A nanobody on the acidic helix face of a bacterial response regulator domain

The surface that this binder covers lies mostly on helices of the target, a response regulatory domain-containing protein from the Parcubacteria group. One part of it is acidic, lined with aspartate and glutamate. Beside that lies a greasy part built from phenylalanine, isoleucine and methionine, with a lysine and another glutamate at its margin. A good partner therefore has to answer negative charge on one side and offer nonpolar surface on the other.

The binder is a nanobody, a single antibody domain that usually makes contact through three loops, CDR1, CDR2 and CDR3, held up by a framework. Both chains are numbered sequentially from their first residue, not by an antibody scheme.

Target sequence: MSQKKILIIEDSADLADSLEDMLIFKGYHAIKASTGIAGLKIAPQEKPDLILLDLKLPDIDGYEVLRKLRMDDWGRTARVLVLTASDTTDVVPTDLDLPTEDILHKSHWGIENLAARIEGELLTKDKLK
Starting binder sequence: QVQLQESGGGLVQAGGSLRLSCAASGSTSSIRAMGWYRQAPGKEREFVAGIMEDEPAFYADSVKGRFTISRDNDTVYLQMNSLKPEDTAVYYCAARSPKEKGEDESNLYWGQGTQVTVSS

The two are predicted to dock like this:
């Protein structure tokens, strides 16, 4: 059985560690990147099954990370969930093909709800999708 | 190093309740998360419930609303209510504690397990 791999692009060490601990307990392999540039290096090398991408990063904007990821051959179809601290949704670049349901507001998503969403996103078989 | 000792397993009739305990000892100040797994005969070990500092507990879908995890210092508990025959398994305590030198994220510490049997 292949273990699903999740890349966490998040500059908050506390949040990244909490996500990592939860994902490991749920049976996933978790990889952390604390900057957008580090995430862009790791993603095509590790080819994670899902990327959790924070919009606020110390080096580049999270939307720019997604834009650059989509330029990579593998990254063009990579699964991405965006995390944001903002409760506003009015500034979403139209060129990114990012559905609003893939933008998760940290204030609305406790660790358990996020774990459930991640699990649903990783299921590709007919029994659930 | 972290050592985990489970207790509280046993035989219970369907619809009943049971409370598991797991005491951690050793380098417990470095534990970031504790939780419970279970393994039924012929099945892979599966996640049941977890608890982390400063976060709400999290559960497998199959036990939500019936099981409650809680932590008191270095002891974690699993209150299991409305038990069903399919809850029959060996229950394992687990702890995530990064190493002091060069963290190894794949390392979980495990207890020896405690048998829970739910009869109809």
């Amino acid at each position: 059985m292949s273990q699903k791999k999740i890349l966490i692009i998040e500059d908050s060490a506390d949040l990244a560690d909490s996500l990592e601990d939860m994902l490991i307990f749920k049976g996933y392999h978790a990889i952390k990147a604390s900057t957008g540039i580090a995430g862009l290096k790791i993603a095509p090398q590790e080819k994670p099954d899902l990327i959790l991408l924070d919009l606020k990063l110390p080096d580049i904007d999270g939307y720019e990370v997604l834009r650059k990821l989509r330029m990579d051959d593998w990254g063009r179809t990579a699964r991405v969930l965006v995390l944001t601290a903002s409760d506003t949704t009015d500034v979403v670049p139209t060129d990114l093909d990012l559905p609003t349901e893939d933008i998760l507001h940290k204030s609305h998503w406790g660790i358990e709800n996020l774990a459930a969403r991640i699990e649903g996103e990783l299921l590709t078989k007919d029994k659930l999708k | 190093q972290v050592q985990l000792q489970e207790s509280g397993g046993g035989l219970v009739q369907a619809g009943g309740s049971l409370r598991l305990s797991c005491a951690a000892s050793g380098s417990t100040s470095s534990i970031r998360a504790m939780g419970w797994y279970r393994q039924a005969p012929g099945k892979e070990r599966e996640f049941v419930a977890g608890i982390m500092e400063d976060e709400p507990a999290f559960y497998a879908d199959s036990v939500k609303g019936r099981f409650t995890i809680s932590r008191d210092n270095d002891t974690v508990y699993l209150q299991m209510n409305s038990l069903k025959p399919e809850d029959t398994a060996v229950y394992y305590c687990a702890a995530r504690s990064p190493k002091e030198k060069g963290e190894d994220e794949s390392n979980l510490y495990w207890g020896q397990g405690t048998q829970v049997t739910v009869s109809s």

The structures and the binding effects described here all come from computation; none was measured.

In the starting model, the binder's Arg32 (CDR1) and Arg96 (CDR3) form salt bridges with the target's acidic residues, among them Glu20 and Asp21. The binder's Tyr37, Phe47 and Phe58 lie against the target's Phe25, and the Tyr37 side chain also hydrogen-bonds to the backbone there. Each step below mutates the parent sequence, meaning the best design so far.

Step 1 combines A57H in CDR2 with A95I in CDR3. In the parent sequence, the binder's Ala57 only grazes the target's Glu112, and its Ala95 only grazes Phe25. The predicted effect of the pair on binding is null, so the parent sequence stays as it was. His57 and Ile95 still make only those marginal contacts. Elsewhere, the binder's Pro56 gains packing on the target's Ile111 while its Lys64 loses a salt bridge with Glu112, and these changes may roughly cancel.

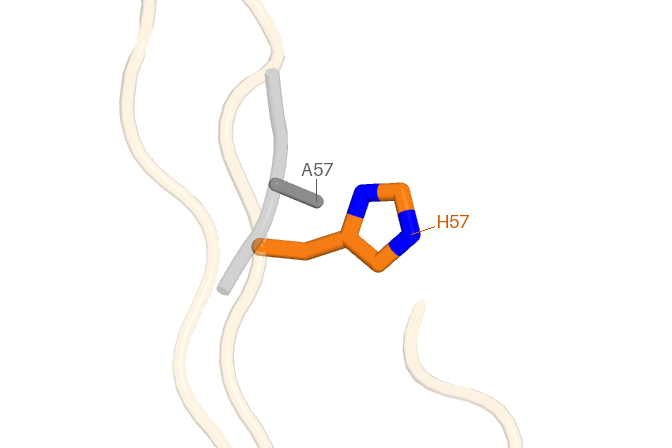
Close-up of A57H, with the old side chain in gray and the new one in orange; no target residue, which would be blue, is close enough to be drawn. Only one of the repeated predictions is pictured each time, with dashes for its possible hydrogen bonds; a bond that most other predictions lack is treated as absent in the text.

Step 2 makes E105K in CDR3. The binder's Glu105 sits near the target's Glu20, so two negative charges face each other. With E105K in place, the binder is predicted to bind the target about the same, and the mutation is not carried forward. Lys105 finds no lasting contact with the target, and the binder's Arg96 loses its packing on Phe25. Relief from the like charges may be offset by that loss.

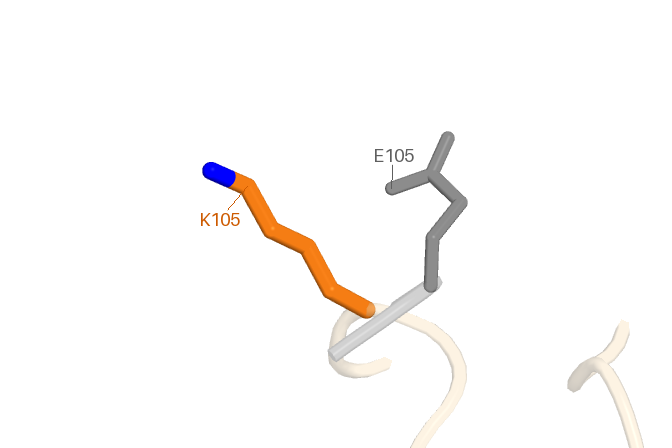
Close-up of E105K, with the old binder laid onto the new pose; no target residue is close enough to be drawn.

Step 3 makes M52L in CDR2. The binder's Met52 packs against the target's Ser18, Asp21 and Ile111. The mutation likely makes a tighter binder than the parent sequence, according to the model, and M52L is carried forward. Leu52 keeps its contacts with Ser18 and Ile111 but gives up Asp21. The contact list alone doesn't explain the gain; one possibility is that a purely hydrocarbon side chain suits Ile111 well.

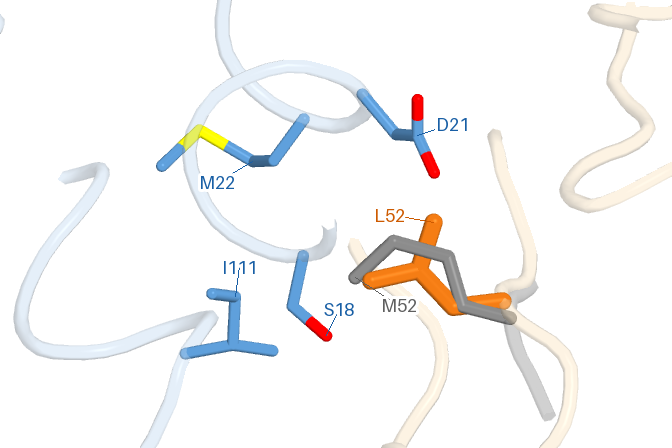
Close-up of M52L, with the target's Ser18, Asp21, Met22 and Ile111 drawn.

Step 4 combines P56L and F58H, both in CDR2. The binder's Pro56 touches the target's Ile111 lightly, whereas its Phe58 packs on Met22, Phe25, Lys26 and Glu112. Honestly, the double mutant looks like a large step backward in the predictions, and the parent sequence is kept. The model no longer settles on a reliable placement of the binder, so there are no new contacts to read. Histidine is more polar than phenylalanine and may suit this greasy area poorly, but the pair doesn't show which mutation does the harm.

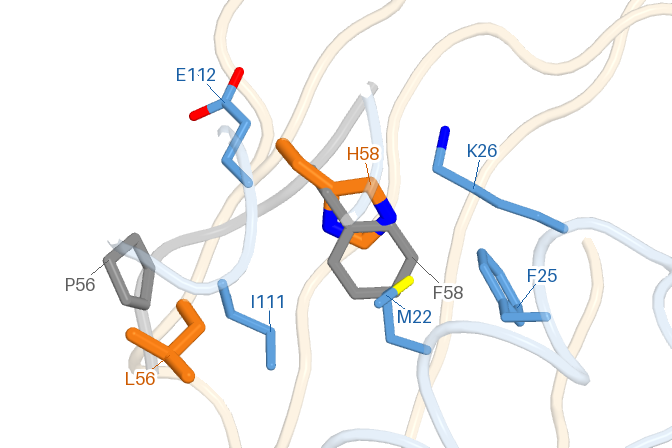
Close-up of F58H and P56L, with the target's Met22, Phe25, Lys26, Ile111 and Glu112 drawn.

Step 5 makes R32N in CDR1. The binder's Arg32 packs on the target's Asp17 and Asp21 and forms salt bridges with Asp17, Glu20 and Asp21, although the target's Lys32 places a like charge nearby. The predicted effect on binding is strongly unfavorable, and R32N is dropped. Again the model gives no trustworthy placement, so the new side chain's contacts are unknown. The likely reason is charge: asparagine is neutral and cannot form salt bridges with the acidic cluster.

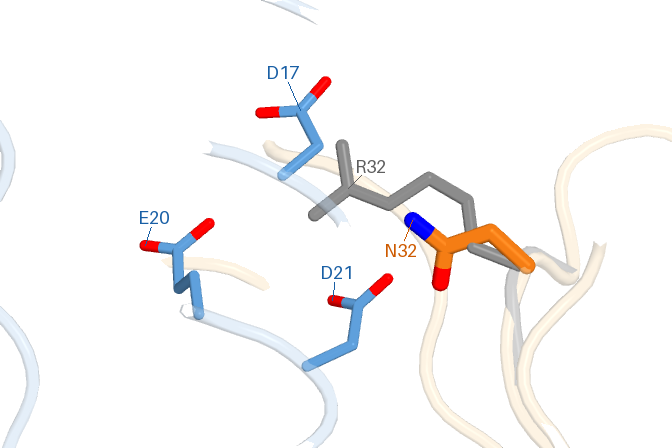
Close-up of R32N, with the variant laid onto the earlier design's pose and the target's Asp17, Glu20 and Asp21 drawn.

Step 6 makes A33V, next door in CDR1. The binder's Ala33 packs on the target's Phe25. With A33V in place, the binder is predicted to bind the target better, and the mutation joins the parent sequence. Val33 packs on both Asp21 and Phe25, and the binder's Ala94 now packs on Phe25 too. There are losses as well: Arg32 gives up Asp17 and its salt bridge with Glu20, and Arg96 gives up its packing on Glu20. Valine's larger nonpolar surface against Phe25 plausibly outweighs them.

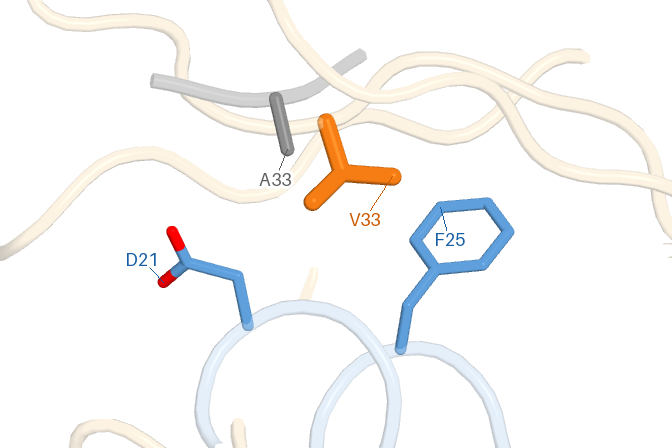
Close-up of A33V, with the target's Asp21 and Phe25 drawn.

Step 7 combines M34L in CDR1 with P56I in CDR2. The binder's Met34 has only a fringe contact with the target's Phe25, while its Pro56 packs on Ile111. Together the mutations likely make a tighter binder than the parent sequence, by the model's estimate, and both are carried forward. Leu34 still just reaches Phe25. Ile56 packs on Ile111 and Glu112, while the binder's Leu52 shifts its packing from Ile111 to Met22. The broader nonpolar contact of Ile56 may help, but the share due to each mutation is unresolved.

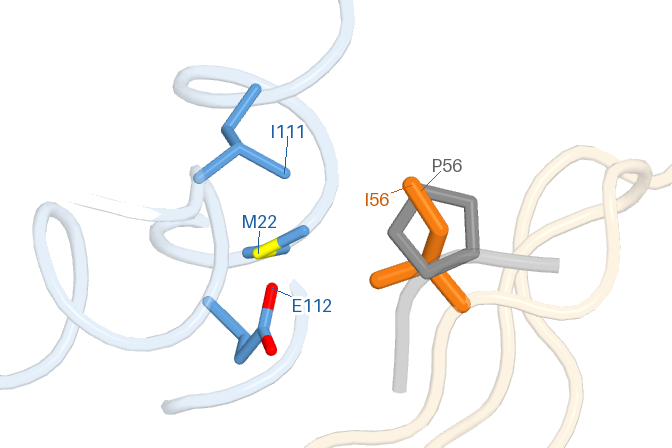
Close-up of P56I, with the target's Met22, Ile111 and Glu112 drawn.

Step 8 combines R32K in CDR1 with D54N in CDR2. In the current parent sequence, the binder's Arg32 packs on the target's Asp21 and forms a salt bridge with it; its Asp54 has no steady contact. Honestly, the double mutant looks like a wash in the predictions, and neither mutation is kept. Lys32 still packs on Asp21, though the salt bridge is no longer seen, and Asn54 remains out of contact. Lysine retains the positive charge that asparagine lacked in step 5, which may be why this swap is tolerated.

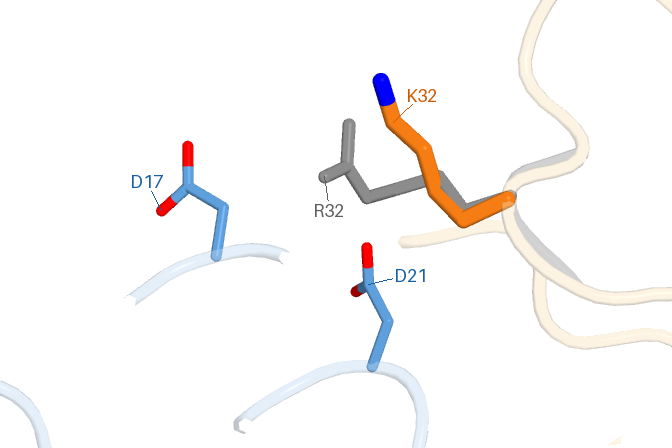
Close-up of R32K, with the target's Asp17 and Asp21 drawn.

Step 9 makes A57P in CDR2. The binder's Ala57 has a slight contact with the target's Glu112. The predicted effect on binding is null, and the parent sequence is unchanged. Pro57 makes the same slight contact, consistent with a position at the edge of the interface that has little influence.

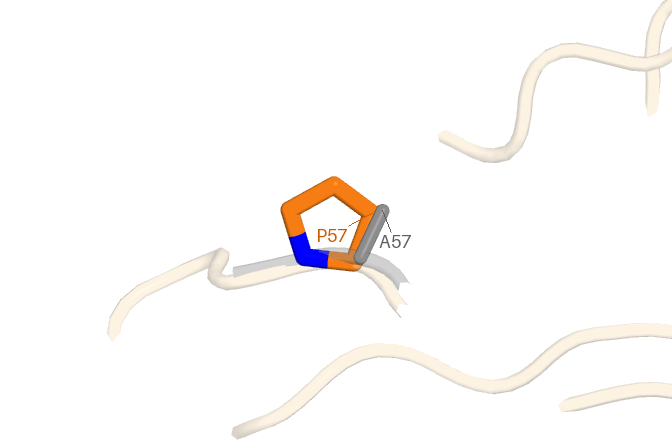
Close-up of A57P; no target residue is close enough to be drawn.

Step 10 repeats A57P and adds S106P in CDR3. The binder's Ser106 just reaches the target's Ile24, and Ala57 is as before. With both in place, the binder is predicted to bind the target about the same, so neither is carried forward. Pro57 keeps its slight contact, Pro106 has no steady one, and the binder's Glu105 is no longer close to Glu20. Since Ser106 offered little contact to begin with, there was probably little to lose.

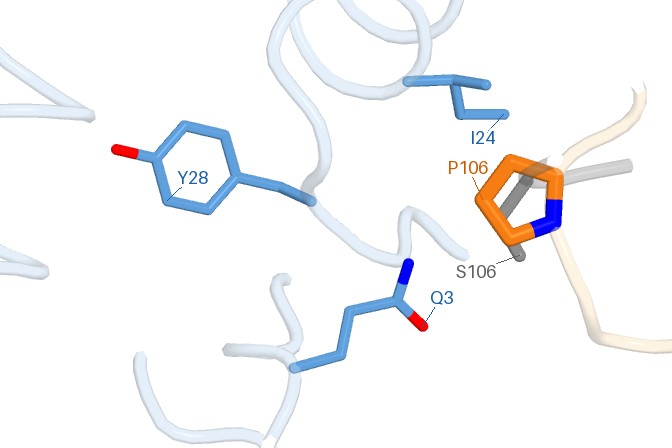
Close-up of S106P, with the target's Gln3, Ile24 and Tyr28 drawn.

Step 11 combines F58L in CDR2 with R96H in CDR3. The binder's Phe58 packs on the target's Met22, Phe25 and Lys26. Its Arg96 forms salt bridges with Glu20 and Asp21 and packs on Asp21 and Ile24. The pair likely makes a looser binder than the parent sequence, in the model's view, and is set aside. Leu58 packs on Met22 and Glu112 but loses Phe25 and Lys26. His96 hydrogen-bonds to Asp21 and still packs on Asp21 and Ile24, while Ile56 loses Ile111. Losing the aromatic contact with Phe25 may contribute, but the two mutations aren't separated.

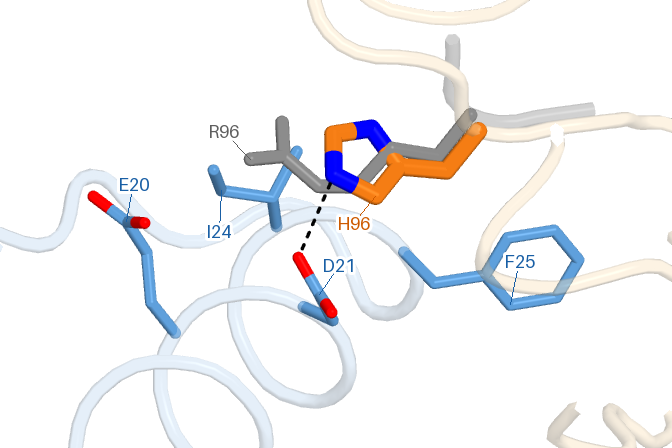
Close-up of R96H, with the target's Glu20, Asp21, Ile24 and Phe25 drawn.

Step 12 combines R96L and E105P, both in CDR3. The binder's Arg96 has the salt bridges and packing just described, and its Glu105 lies near the like-charged Glu20 of the target. Honestly, this double mutant looks like a wash in the predictions, and the parent sequence stands. Leu96 loses the salt bridges but still packs on Asp21 and Ile24; Pro105 has no steady contact. The retained packing may compensate for the lost charge pairing, perhaps helped by removal of the negative charge at position 105.

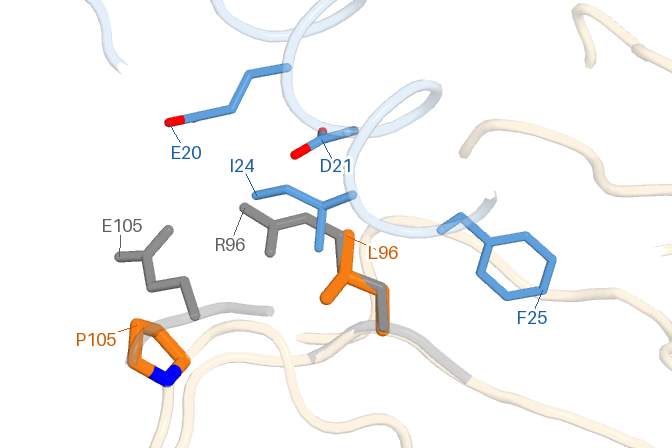
Close-up of R96L and E105P, with the target's Glu20, Asp21, Ile24 and Phe25 drawn.

Step 13 makes G35M in CDR1. The binder's Gly35, which has no side chain beyond a hydrogen, comes just within reach of the target's Phe25. The predicted effect on binding is strongly unfavorable, and G35M is rejected. No dependable placement emerges, so its contacts can't be described. Size is the likely problem: methionine is far bulkier than glycine, and there may be no room for it.

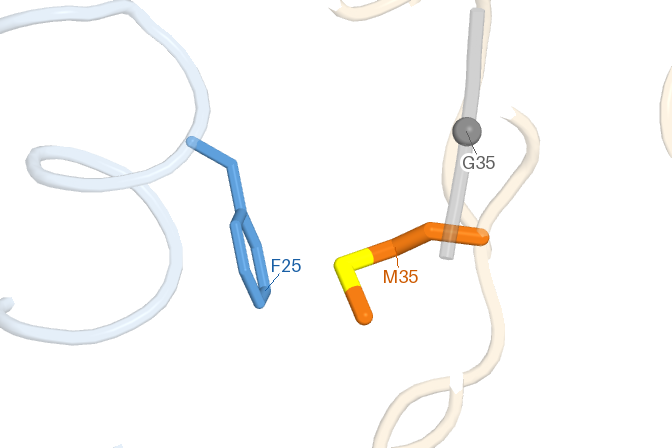
Close-up of G35M, with the target's Phe25 drawn.

Step 14 combines F58V in CDR2 with A94W in CDR3. The binder's Phe58 packs on the target's Met22, Phe25 and Lys26, and its Ala94 packs on Phe25. With both mutations in place, the binder is predicted to bind the target much worse, and the parent sequence is retained. The placement is once more unreliable. Valine is smaller than phenylalanine and not aromatic, while tryptophan is much larger than alanine; either change could be responsible.

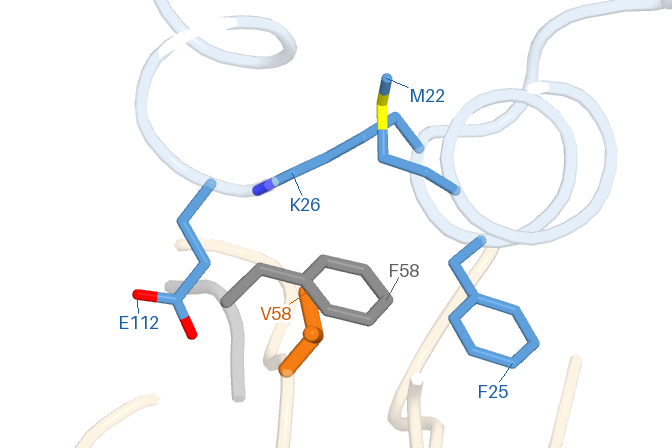
Close-up of F58V, with the target's Met22, Phe25, Lys26 and Glu112 drawn.

Step 15 makes K99R in CDR3. The binder's Lys99 has no steady contact with the target. The mutation likely leaves the binder neither tighter nor looser than the parent sequence, as modelled, and is not adopted. Arg99 also stays out of contact. Both side chains are positively charged, so little changes at a position already away from the interface.

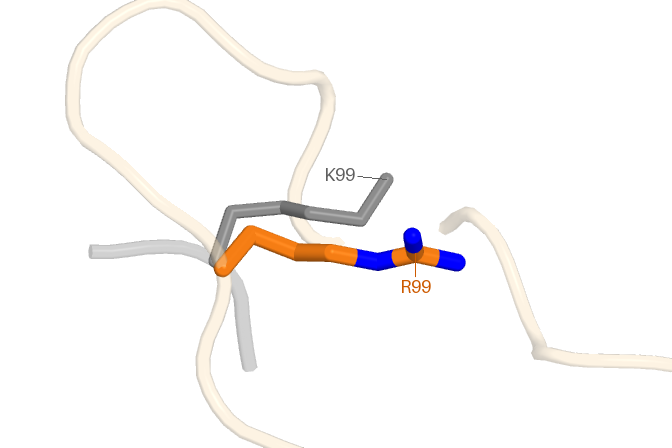
Close-up of K99R; no target residue is close enough to be drawn.

The best design is therefore the parent sequence from step 7, carrying A33V, M34L, M52L and P56I. It is predicted to bind far better than the starting design, and its modelled interface is confident.

Final binder sequence: QVQLQESGGGLVQAGGSLRLSCAASGSTSSIRVLGWYRQAPGKEREFVAGILEDEIAFYADSVKGRFTISRDNDTVYLQMNSLKPEDTAVYYCAARSPKEKGEDESNLYWGQGTQVTVSS

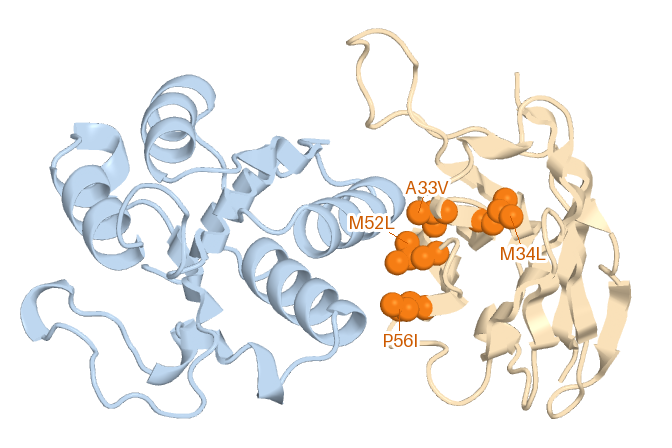
The whole final complex, with the target in pale blue, the binder in pale orange, and the side chains that differ from the start as orange spheres.

For this target, the predictions favor a binder that keeps a positive charge at position 32, facing the target's Asp21: asparagine fails there, while lysine is tolerated alongside D54N. At position 33, valine is favored over alanine against Phe25. Leucine at 52 is favored over methionine, and isoleucine at 56 looks useful near Ile111 and Glu112, though it was only tried together with M34L.

Phenylalanine at 58 seems worth keeping. Histidine, leucine and valine all appear in weaker predicted designs, but each came with a second mutation, so the case is suggestive, not settled. Position 96 looks more flexible: leucine holds up when paired with E105P, so its salt bridges may not be essential. The binder's Tyr37, Phe47 and Leu108 also contact Phe25, but they were never varied.

The predictions advise against a bulky side chain at position 35, and they give reason for caution about one at 94. They favor spending little effort on positions 57, 99, 105 and 106, where the changes tried made no clear difference.